The binder covers a surface of loops, strands and helices on a bacterial DUF2750 domain-containing protein, where aromatic and other hydrophobic side chains lie among many acidic ones. All structures and outcomes here come from computer prediction, and none is measured.

Target sequence: MLTLTRIQIEKLTKAEGRRRYEYSVKKIVDWEVAWGLYDDGWIMGADDNENPIFPLWPARQLAELCAIGDWKNCLTKEIDLDYLMDDLLPNLIDDEINLGIFGVLDRTDTPVVKPADFLRDLTAECDRY

Starting binder: MLKPVRNIKTNPRGFLIQLTWLAHQLKKKIDSGDEDDLEEIEEMAEELLEDVEEFLEFIKERQ

Backbone model:
């Protein structure tokens, strides 16, 4: 699994949302795993209109930074790429649930993307090799 | 955008997503072919059963 140094974490969490998104797509495909928050089921956030948002991170360590406050009881769990692309994303498309990619506490620039757009980007990344 | 925490199990599809993930994990453990994993396989199967029972209760309450 992807393991980050303290310096890498500091650099990535200070990066803009677009760069965090691009990084996440590459690393999720490269390592074939993403990370979510779990407490007797997958945990979701919400936007300002109370629409659910499924959060994902490219590394466990990055998800763990967010397991505080309202999410303090959450565990981090891996979602393998096969399940992500073949099962989770199609179901999120059907429910119109957007993803929050590489959220960082106290930042307002979390990339929020439609599951169909995320699936397209993951597929394109897979096709580059 | 990190607003109040909510569990995905709020509608039938959310339960389905949860159940498919557990089944997928169980399949991966079985496919690994390690006979020493039977206790872990049992634990995973029990978790799956509990979530199926929770799903059934969810459905019954809405009838």
């Amino acid at each position: 699994m992807l393991t980050l140094t303290r310096i890498q974490i500091e650099k990535l969490t200070k990066a803009e949302g677009r760069r965090r998104y691009e990084y996440s797509v590459k690393k999720i495909v490269d390592w074939e795993v993403a990370w979510g928050l779990y407490d007797d089921g997958w945990i979701m956030g919400a936007d300002d209109n109370e629409n659910p948002i499924f959060p994902l991170w490219p590394a466990r360590q990055l998800a763990e930074l967010c397991a505080i406050g309202d999410w303090k009881n959450c565990l981090t769990k891996e979602i393998d790429l096969d399940y992500l692309m073949d099962d989770l994303l199609p179901n999120l498309i059907d429910d119109e649930i957007n993803l929050g990619i590489f959220g960082v506490l106290d930042r307002t620039d979390t990339p929020v993307v439609k599951p169909a757009d995320f699936l397209r980007d993951l597929t394109a990344e897979c096709d580059r090799y | 955008m990190l607003k109040p925490v909510r569990n995905i199990k709020t509608n039938p599809r959310g339960f389905l997503i949860q159940l498919t993930w557990l089944a997928h994990q169980l399949k991966k453990k079985i496919d690994s072919g390690d006979e020493d994993d039977l206790e872990e396989i049992e634990e995973m199967a029990e978790e799956l059963l509990e979530d199926v029972e929770e799903f059934l209760e969810f459905i019954k309450e809405r009838q």

The binder has an N-terminal loop followed by two helices. Every substitution is in the binder, and each variant is compared with the parent, the best design up to that point.

Problem: What do Val5→Ala, Asn7→Asp, Lys9→Val and His24→Phe do together?

Solution: The variant is a much poorer predicted binder, with no reliable placement. In the parent, loop residues Asn7 and Lys9 bond to target Asp40, Val5 packs against target Trp71, and His24 hydrogen-bonds to target Asp80. Removing a positive charge and adding a negative one beside Asp40 may be costly.

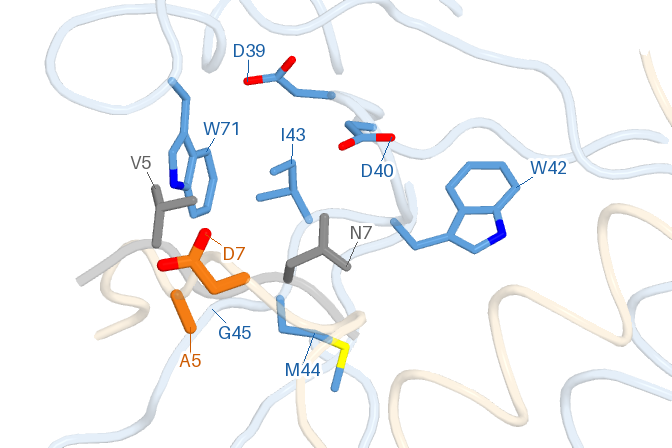
Val5→Ala and Asn7→Asp near target Asp40, Ile43 and Trp71, with old side chains gray, new ones orange and target residues blue. The close-ups each come from a single predicted structure, whose polar contacts are dashed; the discussion ignores those that don't recur across predictions.

Problem: How does Lys3→His with Thr20→Glu fare?

Solution: It gives a much poorer predicted binder whose position is uncertain. The parent's Lys3 forms a salt bridge with target Asp48, and Thr20, in the first helix, hydrogen-bonds to target Tyr83. Both substitutions shift the charge in a direction this acidic surface probably disfavors.

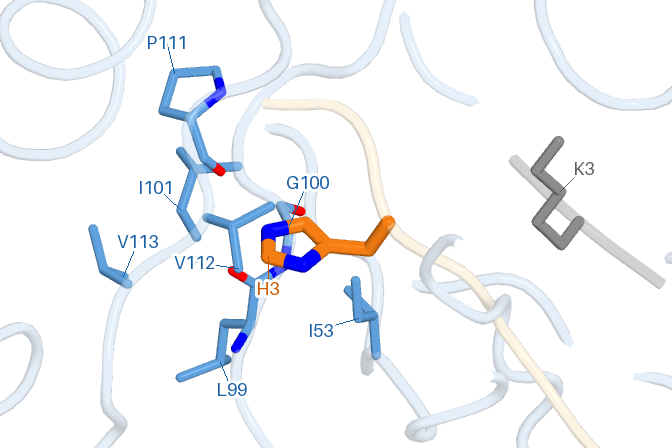
Lys3→His laid onto the parent's pose, with target Ile53, Leu99 and Val112.

Problem: What follows from Met1→Gln and Ile17→Phe?

Solution: The result is a much poorer predicted binder. Gln1 rests on target Thr108, and Phe17 reaches target Trp42 and Leu88 as well as Asn91, which Ile17 already touches. However, binder Ile8 loses target Phe54 and binder Arg13 loses Asn91, suggesting that the ring crowds its neighbors.

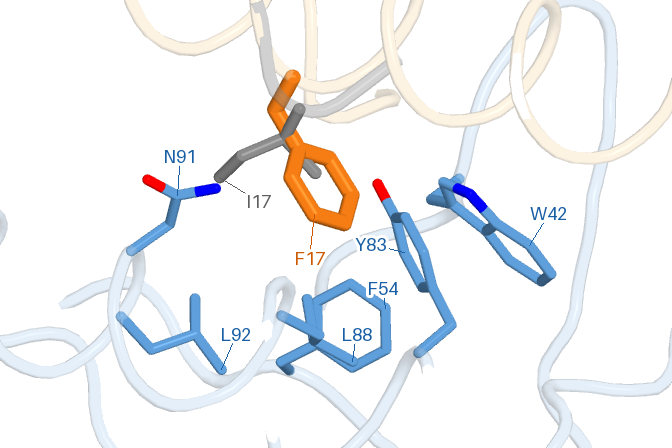
Ile17→Phe among target Trp42, Leu88 and Asn91.

Problem: What is the effect of Lys9→Gln with His24→Tyr?

Solution: This is a much poorer predicted binder. Tyr24 reproduces the histidine's contacts with target Asp80 and Tyr83, but neutral Gln9 only grazes target Asp40. Losing the lysine's salt bridge and hydrogen bond there is the likelier cause.

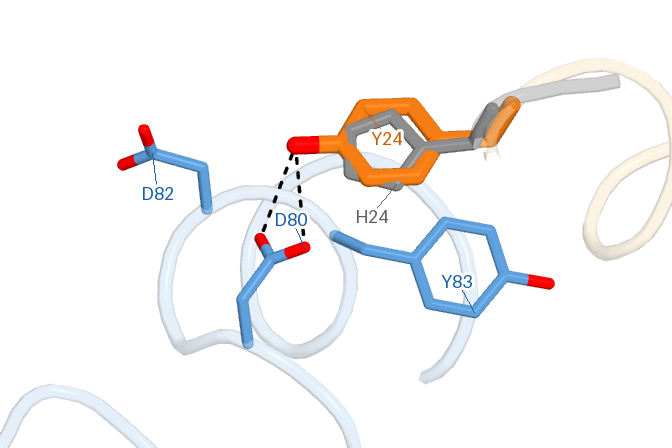
His24→Tyr beside target Asp80 and Tyr83.

Problem: How do Pro4→Val, Arg6→Trp, Lys9→Tyr and Arg13→Gln perform?

Solution: They make a much poorer predicted binder, and the model cannot place it confidently. In the parent, Arg6 hydrogen-bonds to the backbone of target Glu50, Lys9 pairs with target Asp40, and Arg13 with target Asp94 and Asp95. Removing so much positive charge plausibly weakens the attraction.

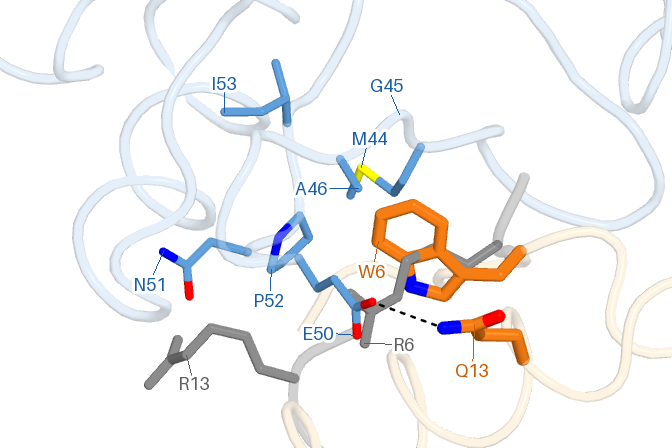
Arg6→Trp and Arg13→Gln, shown with target Met44, Glu50 and Pro52.

Problem: What happens with Arg6→Glu, Lys9→Tyr, Leu16→Lys and Glu47→Asp?

Solution: A much poorer predicted binder results, without a dependable pose. Glu6 puts an acid where the parent approaches target Glu50, and Tyr9 cannot form a salt bridge with target Asp40. The parent's Leu16 only skims target Asn91, while its Glu47 hydrogen-bonds to target Tyr38. The charge changes in the loop are plausible culprits.

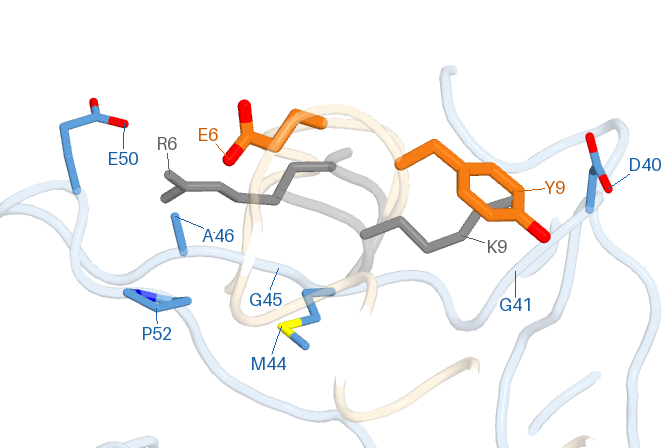
Arg6→Glu and Lys9→Tyr near target Asp40, Met44 and Glu50.

Problem: How does the set Pro4→Ser, Val5→Thr, Arg6→His and Gln25→Ala compare?

Solution: It is a much poorer predicted binder with no settled position. The parent's Pro4 and Gln25 make little contact, but Val5 packs against target Ile43 and Trp71, and the Arg6 backbone pairs with target Met44. Changing consecutive residues may unsettle this loop.

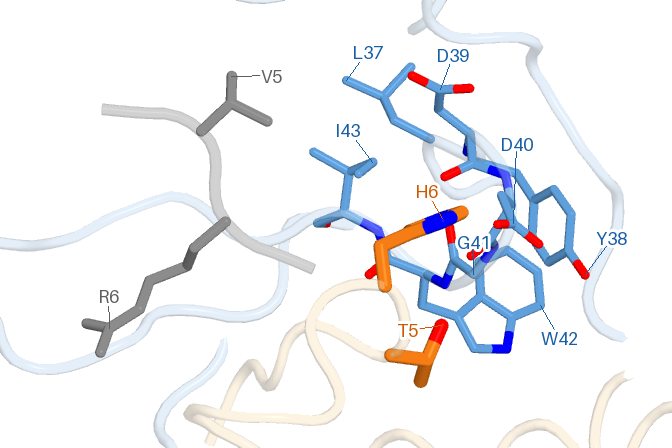
Arg6→His and Val5→Thr laid onto the parent's pose, with target Asp39, Trp42 and Ile43.

Problem: What comes of Met1→Ile and Ile8→Trp?

Solution: The variant is a poorer predicted binder. Position 1 stays peripheral. Ile8 nestles among target Trp42, Met44 and Phe54 and pairs with the Trp42 backbone, whereas Trp8 keeps only the Met44 packing. Binder Arg6 also loses its backbone bond to Met44, so tryptophan seems too bulky here.

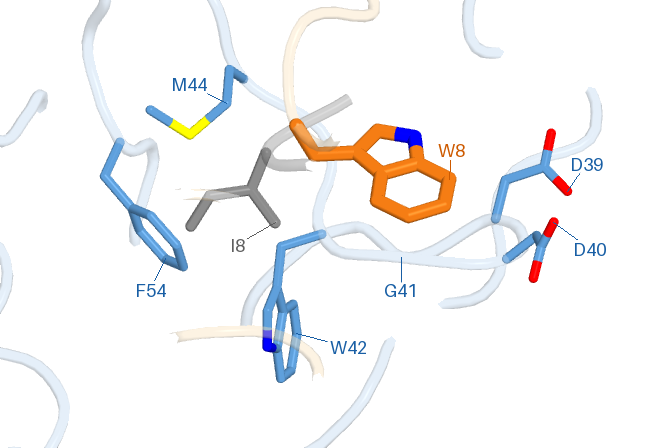
Ile8→Trp beside target Trp42, Met44 and Phe54.

Problem: What do Gln18→Asn and Thr20→Ser do in the first helix?

Solution: They give a better predicted binder, which becomes the parent. Asn18 keeps the hydrogen bonds to target Tyr38 and the Trp42 backbone, and Ser20 keeps the one to target Tyr83. Smaller polar side chains thus suffice, but some packing is lost, and the contacts do not explain the gain.

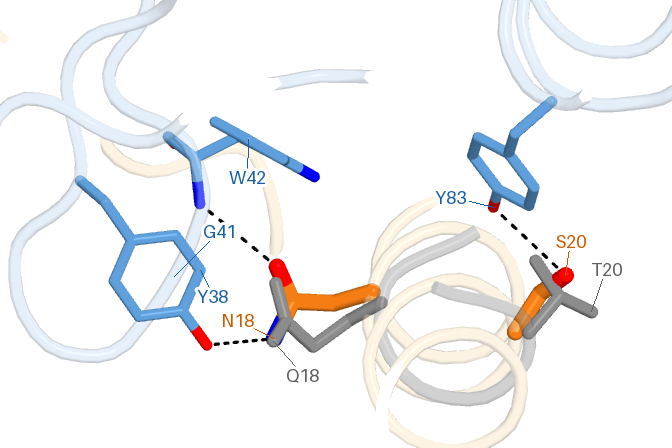
Gln18→Asn and Thr20→Ser near target Tyr38, Trp42 and Tyr83.

Problem: How do Ile17→Thr and Leu22→Ala fare?

Solution: Together they make a poorer predicted binder. Thr17 gains a backbone hydrogen bond to target Tyr83 but gives up the packing against target Asn91, and Ala22 loses a light touch on target Tyr38. The reduced hydrophobic bulk may be responsible.

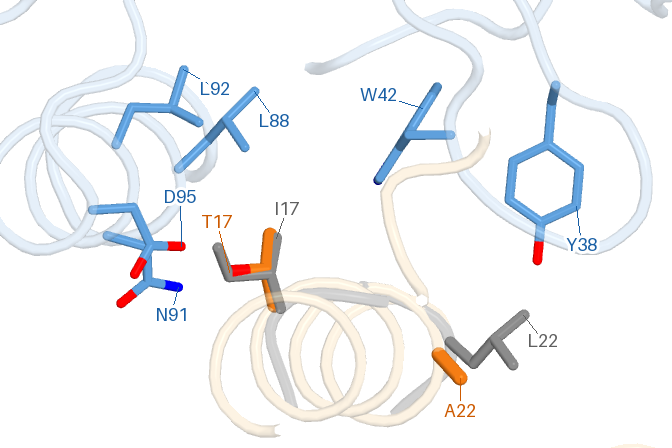
Ile17→Thr and Leu22→Ala with target Tyr38, Leu88 and Asn91.

Problem: What is the effect of Lys9→Gln with Leu22→Thr?

Solution: This is a much poorer predicted binder, and its placement is unreliable. The parent's Leu22 only brushes target Tyr38, whereas Lys9 packs against target Asp40 and forms a salt bridge with it. Suspicion again falls on losing the lysine, though its effect is not isolated.

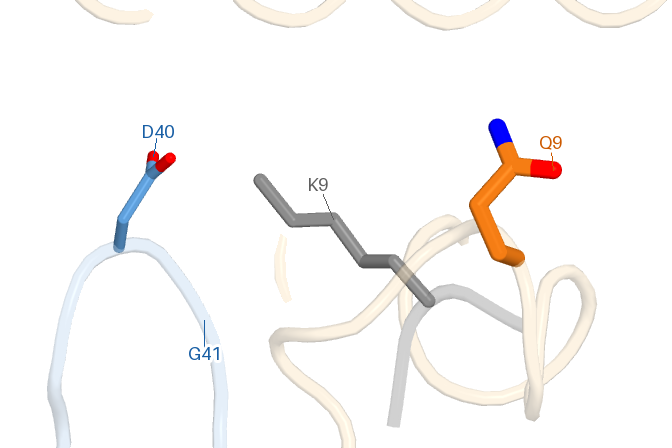
Lys9→Gln laid onto the parent's pose, beside target Asp40 and Gly41.

Problem: What happens with Arg6→Leu and Glu47→Trp?

Solution: The outcome is a much poorer predicted binder. Leu6 keeps the backbone bond to target Met44 and adds packing against Met44 and Pro52. Trp47, in the second helix, loses only a faint contact with target Tyr38. These contacts leave the drop unexplained.

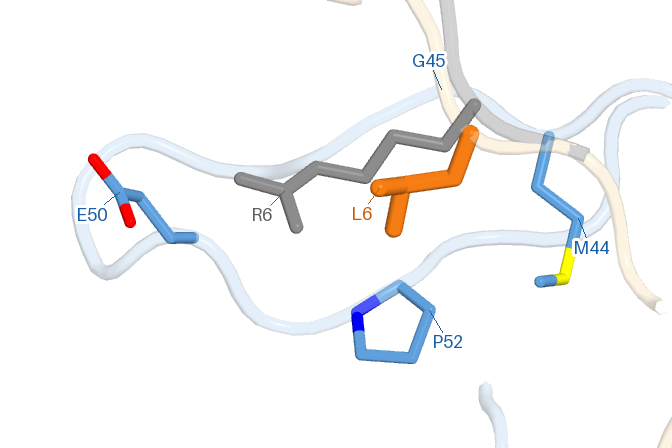
Arg6→Leu near target Met44, Glu50 and Pro52.

Problem: How does Lys3→Ser with Arg6→Gly compare?

Solution: It is a better predicted binder and takes over as parent. Lys3 is only loosely engaged in the preceding design, whereas Ser3 pairs its backbone with target Ala46. Gly6 retains the backbone bond to target Met44, against which binder Val5 now packs. Small residues may let the loop lie closer to the target strand.

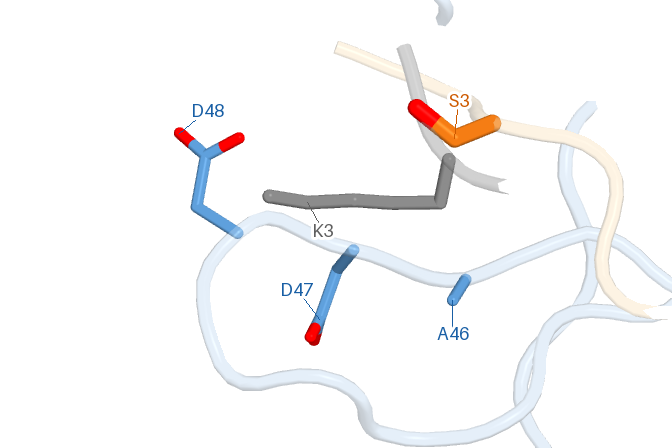
Lys3→Ser beside target Ala46, Asp47 and Asp48.

Problem: What follows from Met1→Gly and Ile59→Leu?

Solution: The variant is a comparable predicted binder, so the parent stays. Methionine and glycine both merely skim the target around Asp48, and neither residue at position 59 makes lasting contact, which fits the unchanged outcome.

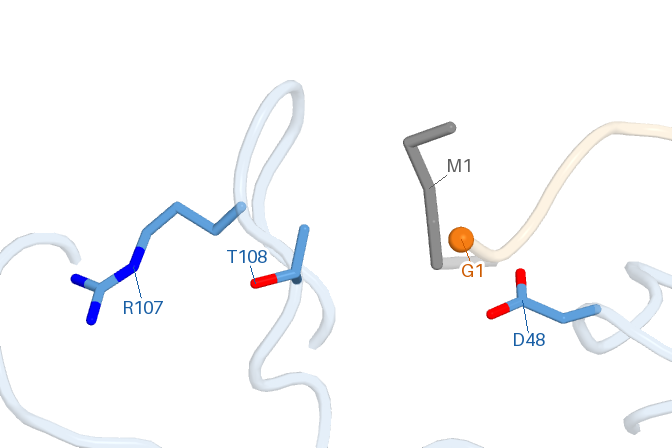
Met1→Gly near target Asp48, Arg107 and Thr108.

Problem: How do Leu2→Phe, Ile8→Val, Arg13→Glu and Glu47→Gln perform?

Solution: They yield a much poorer predicted binder that cannot be placed with confidence. The parent's Leu2 packs against target Ile53, and its Glu47 hardly engages. Val8 offers less bulk to the hydrophobic patch around target Phe54, and Glu13 replaces the salt bridge to target Asp95 with likely repulsion.

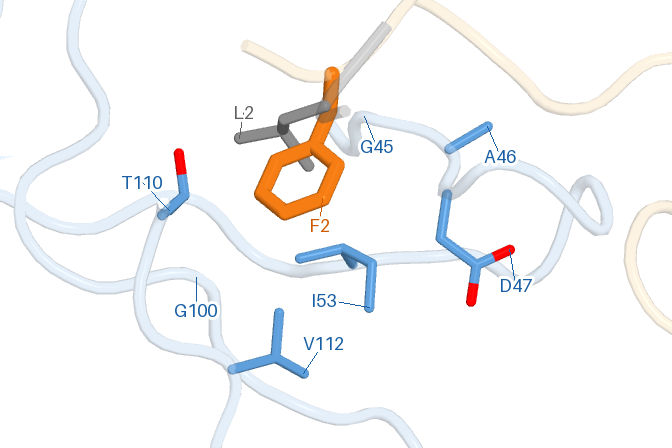
Leu2→Phe near target Gly45, Ile53 and Val112.

Problem: What do Met1→Gly, Val5→Lys, Gly6→Arg and Trp21→Tyr do together?

Solution: This is a better predicted binder, and all four substitutions carry forward. Lys5 moves from the valine's place by target Met44 to pack against target Ile43 and Trp71 and pair with Asp39. The restored Arg6 forms a salt bridge with target Glu50. Tyr21 gives up target Tyr38 but keeps Trp42, Lys77 and Tyr83, and hydrogen-bonds to the target's Glu78 backbone. Gly1 makes no lasting contact, and Ser3 loses its backbone pairing. The new polar bonds probably help, but the credit cannot be divided.

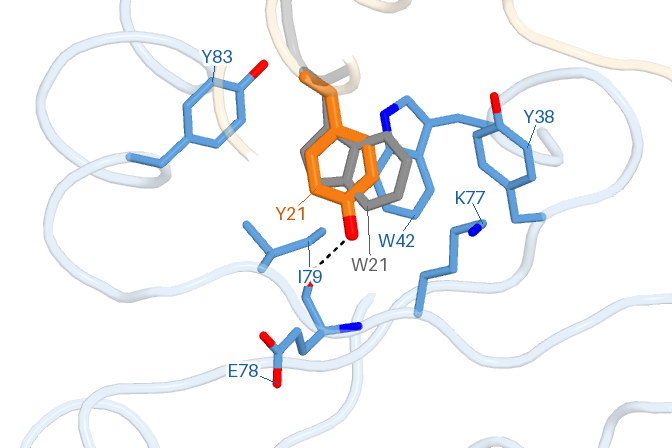
Trp21→Tyr among target Trp42, Lys77, Glu78 and Tyr83.

Problem: What comes of Asn18→Arg and Ser20→Pro?

Solution: The pair makes a much poorer predicted binder with no trustworthy pose. The parent's Asn18 hydrogen-bonds to target Tyr38 and the Trp42 backbone, and its Ser20 now bonds to target Asp87. Arginine may be too long for its site, and proline lacks the hydroxyl and tends to break helices.

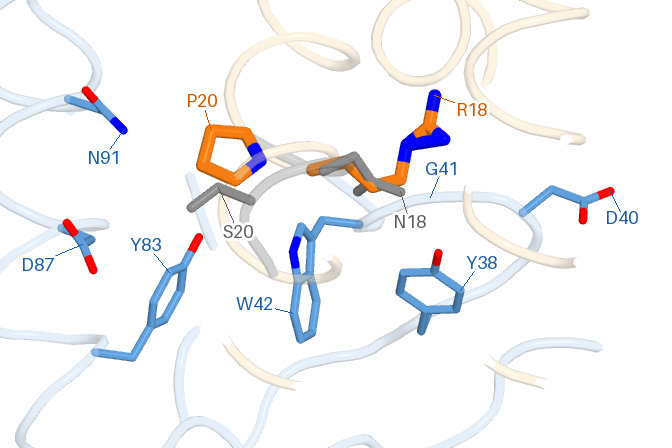
Asn18→Arg and Ser20→Pro near target Tyr38, Trp42 and Asp87.

Problem: How do Asn7→Leu, Ile8→Val, Lys28→Arg and Glu54→Ser fare?

Solution: The variant is a much poorer predicted binder, and its pose shifts. Leu7 leaves target Asp40 for Ile43 and Trp71, while Val8 loses its hydrophobic packing and switches backbone partner from target Trp42 to Met44. Binder Lys5 loses target Asp39. Arg28 keeps the salt bridges to target Glu78 and Asp80, and Ser54 removes an acid near Asp40, so the slipped loop is the likelier cause.

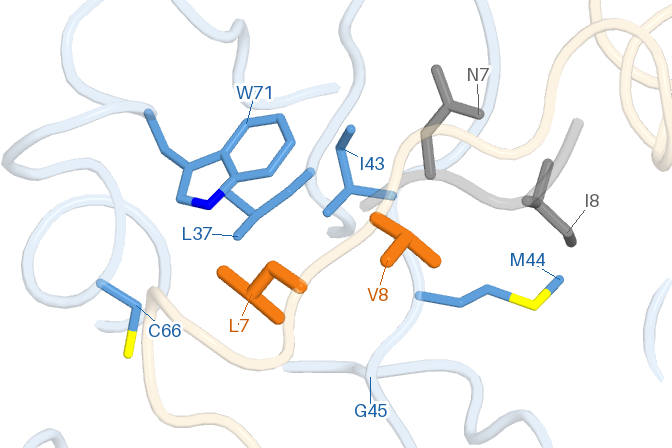
Asn7→Leu and Ile8→Val with the parent laid onto the new pose, near target Ile43, Met44 and Trp71.

The best design overall differs from the start by Met1→Gly, Lys3→Ser, Val5→Lys, Gln18→Asn, Thr20→Ser and Trp21→Tyr. It is a much better predicted binder, with a confidently modelled interface.

Final binder: GLSPKRNIKTNPRGFLINLSYLAHQLKKKIDSGDEDDLEEIEEMAEELLEDVEEFLEFIKERQ

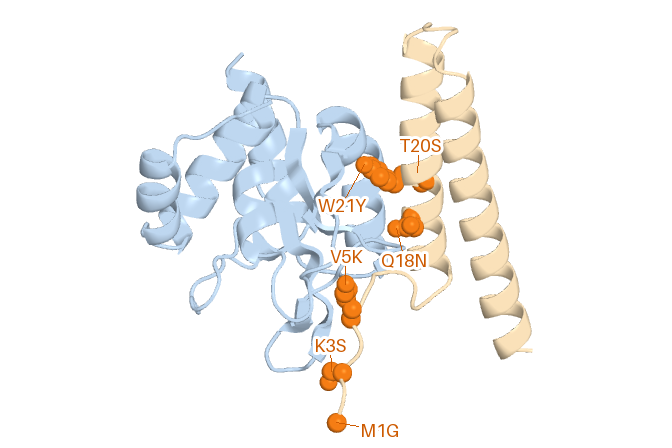
The final complex, with the target pale blue, the binder pale orange and side chains that differ from the start as orange spheres.

The predictions favor a binder loop whose backbone pairs with target Met44 and Trp42 through positions 6 and 8, with Asn7 bonding to the target's Asp40 backbone and isoleucine at 8 filling the hydrophobic patch. They favor positive side chains facing the target's acids: Lys5 at Asp39, Lys9 at Asp40, Arg13 at Asp94 and Asp95, and Lys28 at Glu78 and Asp80. Binder Arg6 adds a bridge to target Glu50, though glycine also serves at that position.

Along the binder's first helix, the predictions favor a medium hydrophobic residue at 17, small hydrogen-bonding residues at 18 and 20, an aromatic at 21 against target Trp42 and Tyr83, and histidine at 24 beside target Asp80. Changes to avoid are losing Lys9 or Arg13, adding acids at the interface, resizing residues 8 or 17, and putting proline in this helix. Because every variant combines substitutions, each of these preferences remains an inference.